# Changing a minibinder against the proteic killer suppression protein

A loop proline, flanked by an isoleucine, another proline and several arginines, marks the site on the bacterial proteic killer suppression protein where an 88-residue minibinder is modelled. Every structure and effect on binding here is computed by a predictive model, not measured.

Target sequence: MIKSFRDRRTAAIARGTPSRKLPRDIQRTALKKLRQLEAATNLDDLRIPPGNRLEALRGNREGQHSIRINSQWRICFRFHDGDAHDVEIVDYH

Starting binder: MEPPTKKEVKKAFKKAAKEYEKENPGIKLSKRRKDLVEEASILHLGLHAHKMKEPTKDDAVKFVAFDLLDNLDDKDLEELIEELKAEQ

Modelled complex:
């Protein structure tokens, strides 16, 4: 379950509301991926489907994970106790 | 479900790739891209088919193949394949 968002544009997408601060061509896929994150009860659930490319992040994002929206954009989050926290759509060019 | 064999995935993927092109007019999948998606599908289903909810092996292959085609370019597919091989 998603318990918190890092920013308002991500929260808007998760509610199904378009955001003018994000490319229009990623928003439907981002919503699909956010719904998968909402439904996940453990981290390994996110290895399916494989296009998520579930990854533990390093450096300044240590303790976070990501799943891919496309080759450039990701959803980053912290996952503990069956819940996702600080969920954020991030430009990973 | 029981993991599909390599042969079963290859057969189902051939069908799924044709369906993908039909559903996405203007997209023609190159041989290299088809080879990458097929290999990633084989590896992923070998590891994770038991967690999948699709009712048939054909449906599971289609679900995986379409997800890979929708979300990953060839470079991402190459990286995913190496990760999946390391998990075996």
């Amino acid at each position: 379950m998603i318990k918190s968002f890092r920013d308002r544009r991500t929260a808007a997408i998760a509610r199904g509301t378009p955001s003018r601060k994000l490319p229009r061509d990623i928003q439907r896929t981002a919503l699909k991926k956010l719904r998968q994150l909402e439904a996940a009860t453990n981290l390994d659930d996110l290895r399916i489907p494989p296009g998520n490319r579930l990854e533990a992040l390093r450096g300044n994002r240590e303790g976070q994970h990501s799943i891919r929206i496309n080759s450039q954009w990701r959803i980053c989050f912290r996952f503990h106790d069956g819940d996702a926290h600080d969920v954020e759509i991030v430009d990973y060019h | 479900m029981e993991p599909p064999t390599k042969k079963e995935v290859k057969k189902a993927f051939k069908k799924a790739a044709k369906e993908y092109e039909k559903e996405n007019p203007g997209i023609k999948l190159s041989k290299r891209r088809k080879d990458l998606v097929e290999e990633a599908s084989i590896l992923h289903l070998g590891l994770h088919a038991h967690k999948m909810k699709e009712p048939t092996k054909d449906d599971a292959v289609k679900f995986v193949a379409f997800d890979l085609l929708d979300n990953l370019d060839d470079k991402d597919l190459e990286e995913l394949i190496e990760e999946l091989k390391a998990e075996q």

Each step changes the best design so far and is compared with it. Residues are the binder's unless marked as the target's.

## Phenylalanine in place of His44

His44, on helix 2, rests against target Ile48 and Pro50. Does phenylalanine here weaken predicted binding?

No, binding looks unaffected, and histidine stays. The new ring keeps these contacts and reaches target Arg47, while His48 loses touch with target Ile48, so gains and losses may cancel.

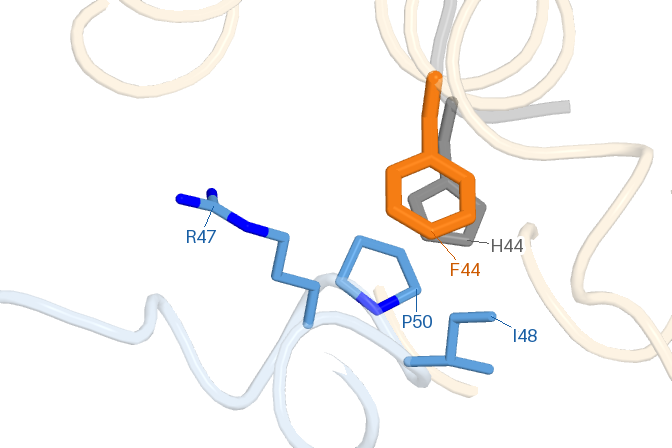
Phenylalanine (orange) in place of His44 (gray), with target Arg47, Ile48 and Pro50 (blue). Each close-up shows one of several predicted models, with close polar atoms joined by dashes; a bond that most other predictions lack is treated as absent in the text.

## Threonine in place of Ser41

Ser41, on helix 2, has no lasting target contact. Does threonine compromise recognition of the target?

No, modelled recognition is unaffected, and serine stays. Threonine makes no lasting contact either, which probably explains the tie.

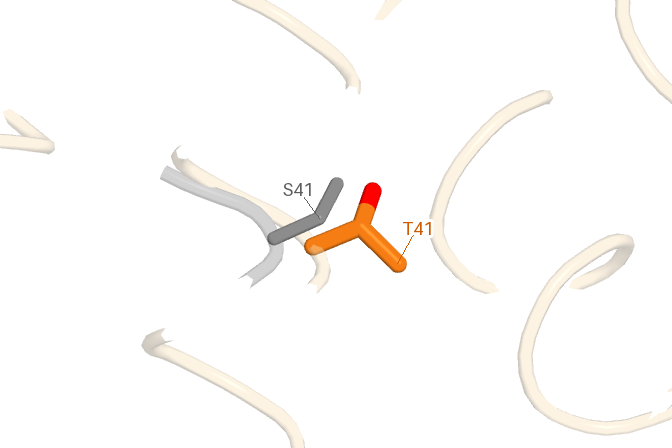
Threonine in place of Ser41, with no target residue near enough to draw.

## Valine in place of Leu80

Leu80, on helix 4, lies against target Arg53. Assume valine is introduced. Is binding predicted to drop?

No, it is predicted to stay level, and leucine remains. Valine still reaches the arginine, so a shorter nonpolar side chain seems sufficient.

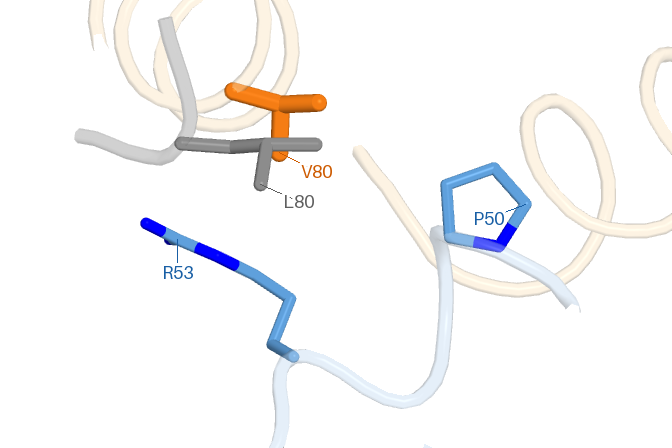
Valine in place of Leu80, with target Pro50 and Arg53.

## Arginine in place of Lys51, tryptophan in place of Leu80

Lys51, on helix 2, touches target Ile48, and Leu80 touches target Arg53. Do arginine and tryptophan together weaken predicted binding?

Yes, they do, and both are dropped. Arg51 turns to form a salt bridge with target Asp44, and Trp80 stays on target Arg53. Asp67 loses its salt bridge to target Lys33, a possible cost that cannot be assigned to either change alone.

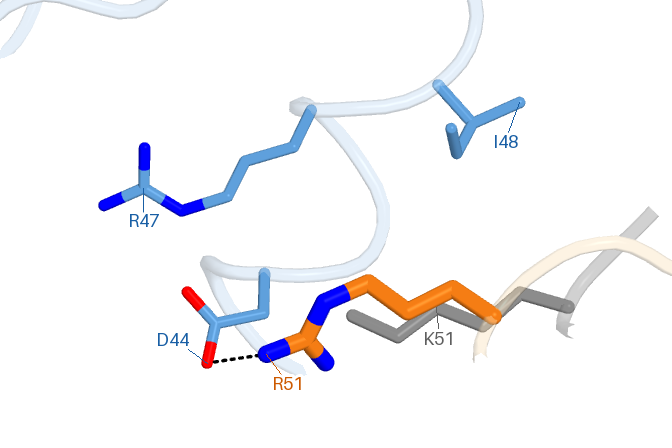
Arginine in place of Lys51, with target Asp44, Arg47 and Ile48.

## Tryptophan in place of His48

His48, on helix 2, meets target Ile48. Does tryptophan compromise recognition?

No, predicted recognition improves greatly, and the change is kept. Trp48 spreads across target Asp44, Arg47 and Ile48, while Lys51 pairs with target Asp45. The broad ring probably buries more surface, outweighing salt bridges lost at Asp67 and Glu79.

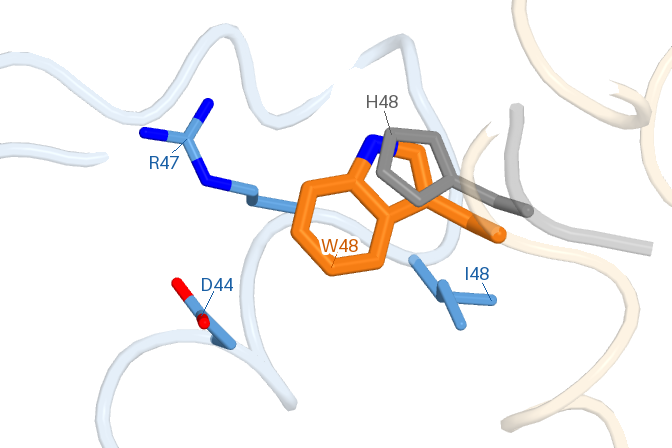
Tryptophan in place of His48, with target Asp44, Arg47 and Ile48.

## Lysine in place of Asp35, phenylalanine in place of His44

On helix 2, Asp35 has no stable target contact, while His44 touches target Ile48 and Pro50. With lysine and phenylalanine introduced, is binding predicted to drop?

No, it is predicted to rise, and both are kept. Phe44 adds target Arg47, Asn71 and Leu72 engage target Arg68, and Lys35 finds no steady partner. The gain could come from either change or their combination.

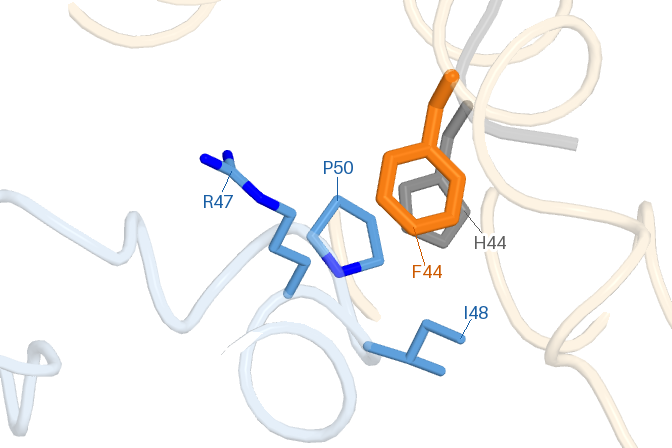
Phenylalanine in place of His44, with target Arg47, Ile48 and Pro50.

## Leucine in place of Phe63, glutamate in place of Asp76

Phe63, on helix 3, covers target Pro49, and Asp76, on helix 4, forms a salt bridge with target Arg68. Do leucine and glutamate weaken binding?

No, computed binding looks unaffected, and neither is kept. Leu63 only grazes the proline, while Glu76 preserves the bridge, suggesting some tolerance at these positions.

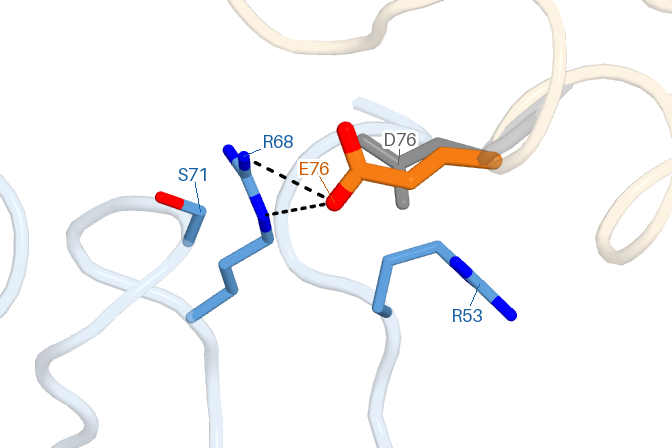
Glutamate in place of Asp76, with target Arg53, Arg68 and Ser71.

## Asparagine in place of Trp48

Trp48 now lies against target Asp44 and Arg47. Does asparagine compromise recognition?

Yes, predicted recognition is severely compromised, so tryptophan stays. Asn48 holds no steady contact, and Phe44 loses target Arg47. Like the comparison with histidine, this suggests that the patch rewards a large ring.

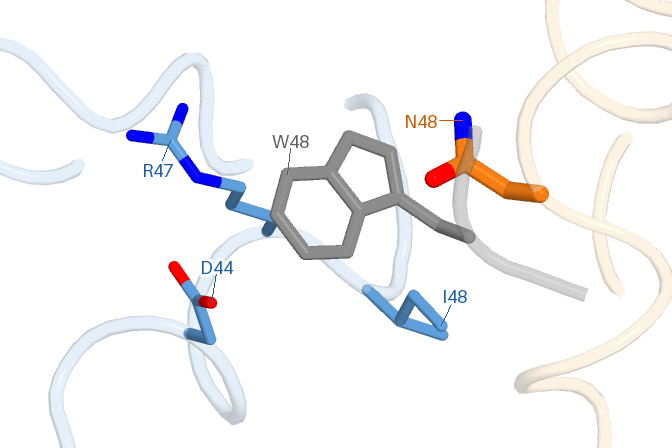
Asparagine in place of Trp48, with target Asp44, Arg47 and Ile48.

## Arginine in place of Glu87

Glu87, on helix 4, forms a salt bridge with target Arg47. Assume arginine is introduced. Is binding predicted to drop?

Yes, it is, and glutamate stays. Arg87 puts a positive charge beside the target's arginine, probably turning attraction into repulsion.

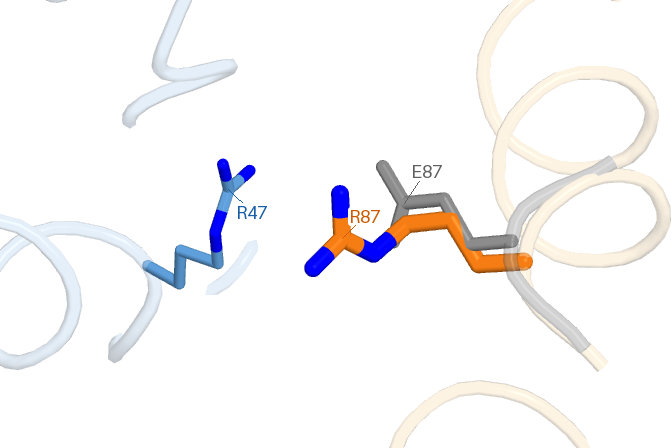
Arginine in place of Glu87, with target Arg47.

## Methionine in place of Leu68

Leu68, on helix 3, sits against target Pro50. Does methionine weaken binding?

No, modelled binding looks unchanged, and leucine stays. Methionine touches the same proline, and its similar size and nonpolar character likely make it a fair substitute.

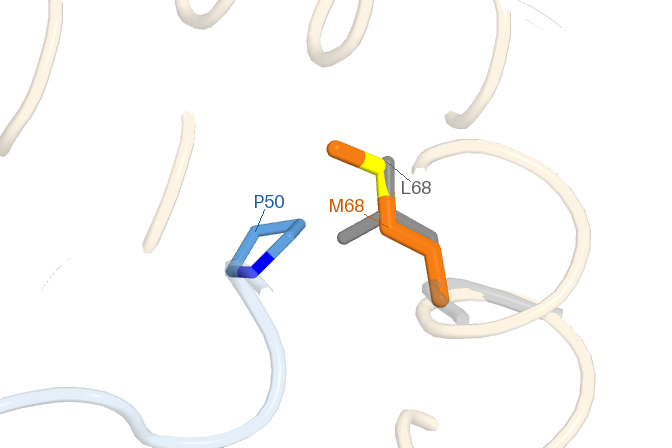
Methionine in place of Leu68, with target Pro50.

## Alanine in place of Met52

Met52, in the loop after helix 2, leans on target Ile48. Does alanine compromise recognition?

Yes, predicted recognition suffers greatly, and methionine stays. Alanine scarcely reaches the isoleucine, and Lys51 shifts onto it, away from target Asp44 and Asp45. A methyl group is probably too short to cover this hydrophobic spot.

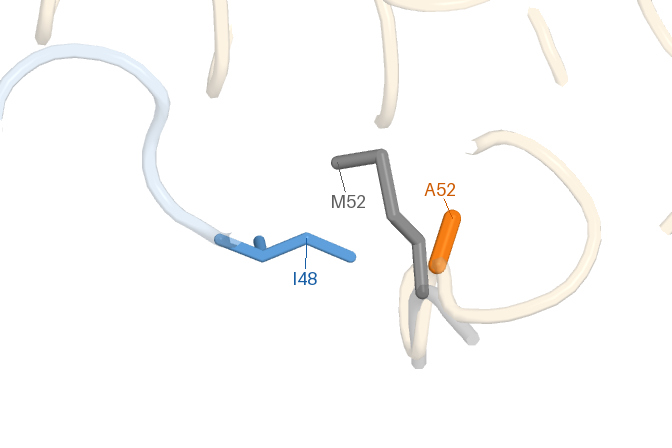
Alanine in place of Met52, with target Ile48.

## Serine in place of Asn71

Asn71, on helix 3, makes a backbone hydrogen bond to target Arg68. With serine here, is binding predicted to drop?

No, it is predicted to rise, and serine is kept. It hydrogen-bonds to target Lys33, nestles against target Gly51 and bonds backbone to backbone with the target's own Ser71. Asp67 and Asp70 gain salt bridges to target Lys33 and Lys32, respectively. The smaller side chain may let helix 3 settle closer.

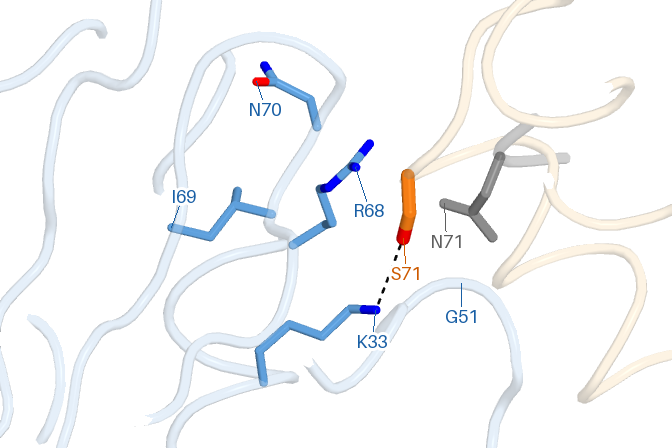
Serine in place of Asn71, with target Lys33, Gly51, Arg68, Ile69 and Asn70.

## Aspartate in place of Lys35, histidine in place of Phe44

Lys35 has no steady partner, and Phe44 touches target Ile48 and Pro50. Does restoring aspartate and histidine weaken binding?

No, predicted binding looks unaffected, so Lys35 and Phe44 stay. Histidine makes the same contacts, and Asp35 makes none that last. The pair's earlier advantage apparently depends on context and fades once the binder has Ser71.

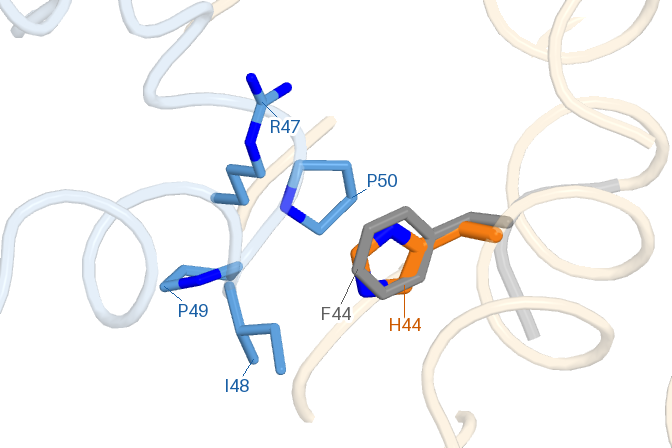
Histidine in place of Phe44, with target Arg47, Ile48, Pro49 and Pro50.

## Phenylalanine in place of Leu72

Leu72, in the loop after helix 3, touches target Gly51 and Arg53. Does phenylalanine compromise recognition?

Yes, modelled recognition falls sharply, and leucine stays. The ring adds target Arg68, but binder Ser71 loses its hold on target Lys33 and Gly51, and Asp73 leaves target Ser71. The extra bulk probably displaces these neighbours.

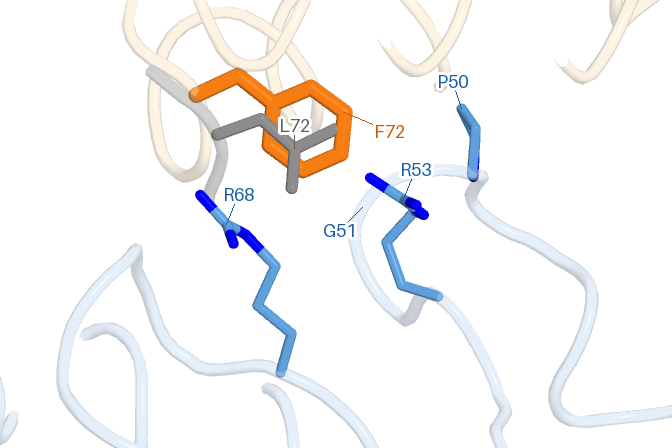
Phenylalanine in place of Leu72, with target Pro50, Gly51, Arg53 and Arg68.

## Histidine in place of Phe44, asparagine in place of Ser71

Phe44 meets target Ile48 and Pro50, while binder Ser71 engages target Lys33, Gly51 and Ser71. Assume histidine and asparagine return. Is binding predicted to drop?

Yes, steeply, and neither is kept. His44 preserves the ring's contacts, but Asn71 only brushes the target, and the salt bridges of Asp67 and Asp70 disappear. Given serine's benefit when introduced alone, its loss is the likelier cause, though histidine may contribute.

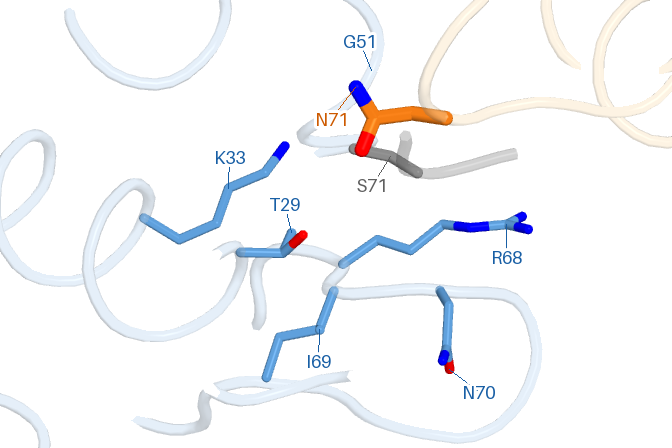
Asparagine in place of Ser71, with target Thr29, Lys33, Gly51, Arg68, Ile69 and Asn70.

## Methionine in place of Val64

Val64, on helix 3, rests on target Pro50. Does methionine weaken predicted binding?

Yes, it does, and valine stays. Met64 still touches the proline, but Trp48 loses target Ile48 and Asp70 loses target Lys32. The longer side chain may nudge the binder out of position.

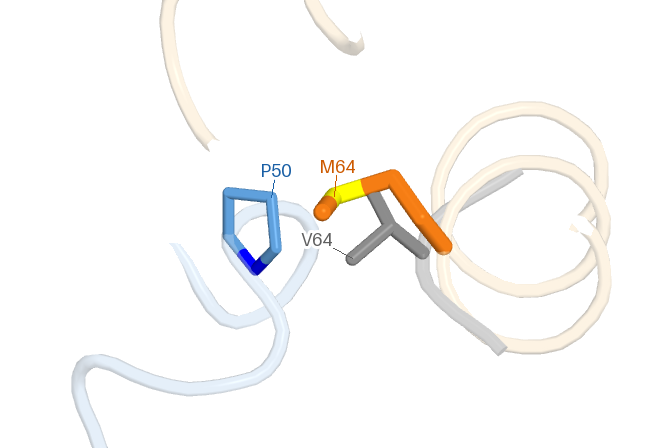
Methionine in place of Val64, with target Pro50.

## What this target wants from a binder

The best design overall carries Lys35, Phe44, Trp48 and Ser71. It is predicted to bind far better than the start, with a confidently modelled interface.

Final sequence: MEPPTKKEVKKAFKKAAKEYEKENPGIKLSKRRKKLVEEASILFLGLWAHKMKEPTKDDAVKFVAFDLLDSLDDKDLEELIEELKAEQ

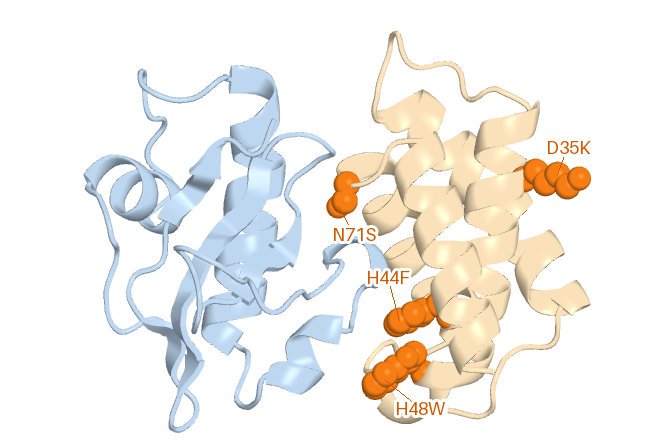
The final complex, with the target pale blue, the binder pale orange and side chains that differ from the start as orange spheres.

The predictions favor nonpolar cover for the target's stretch from Arg47 to Gly51. That means a large aromatic ring at binder position 48, compact valine at 64, and leucine or methionine at 68. Position 44 accepts phenylalanine or histidine when 71 is serine. Methionine at 52 and glutamate at 87 are favored where tested, although neither is among the final model's steady contacts.

Around this patch, the predictions favor small, hydrogen-bonding serine at 71. The best design also sets acidic side chains at 67, 70, 76 and 83 against target Lys33, Lys32, Arg68 and Arg53, respectively.

They disfavor small side chains at 48 and 52, added bulk at 64, 71 and 72, arginine at 51 combined with tryptophan at 80, and a positive charge at 87 facing target Arg47.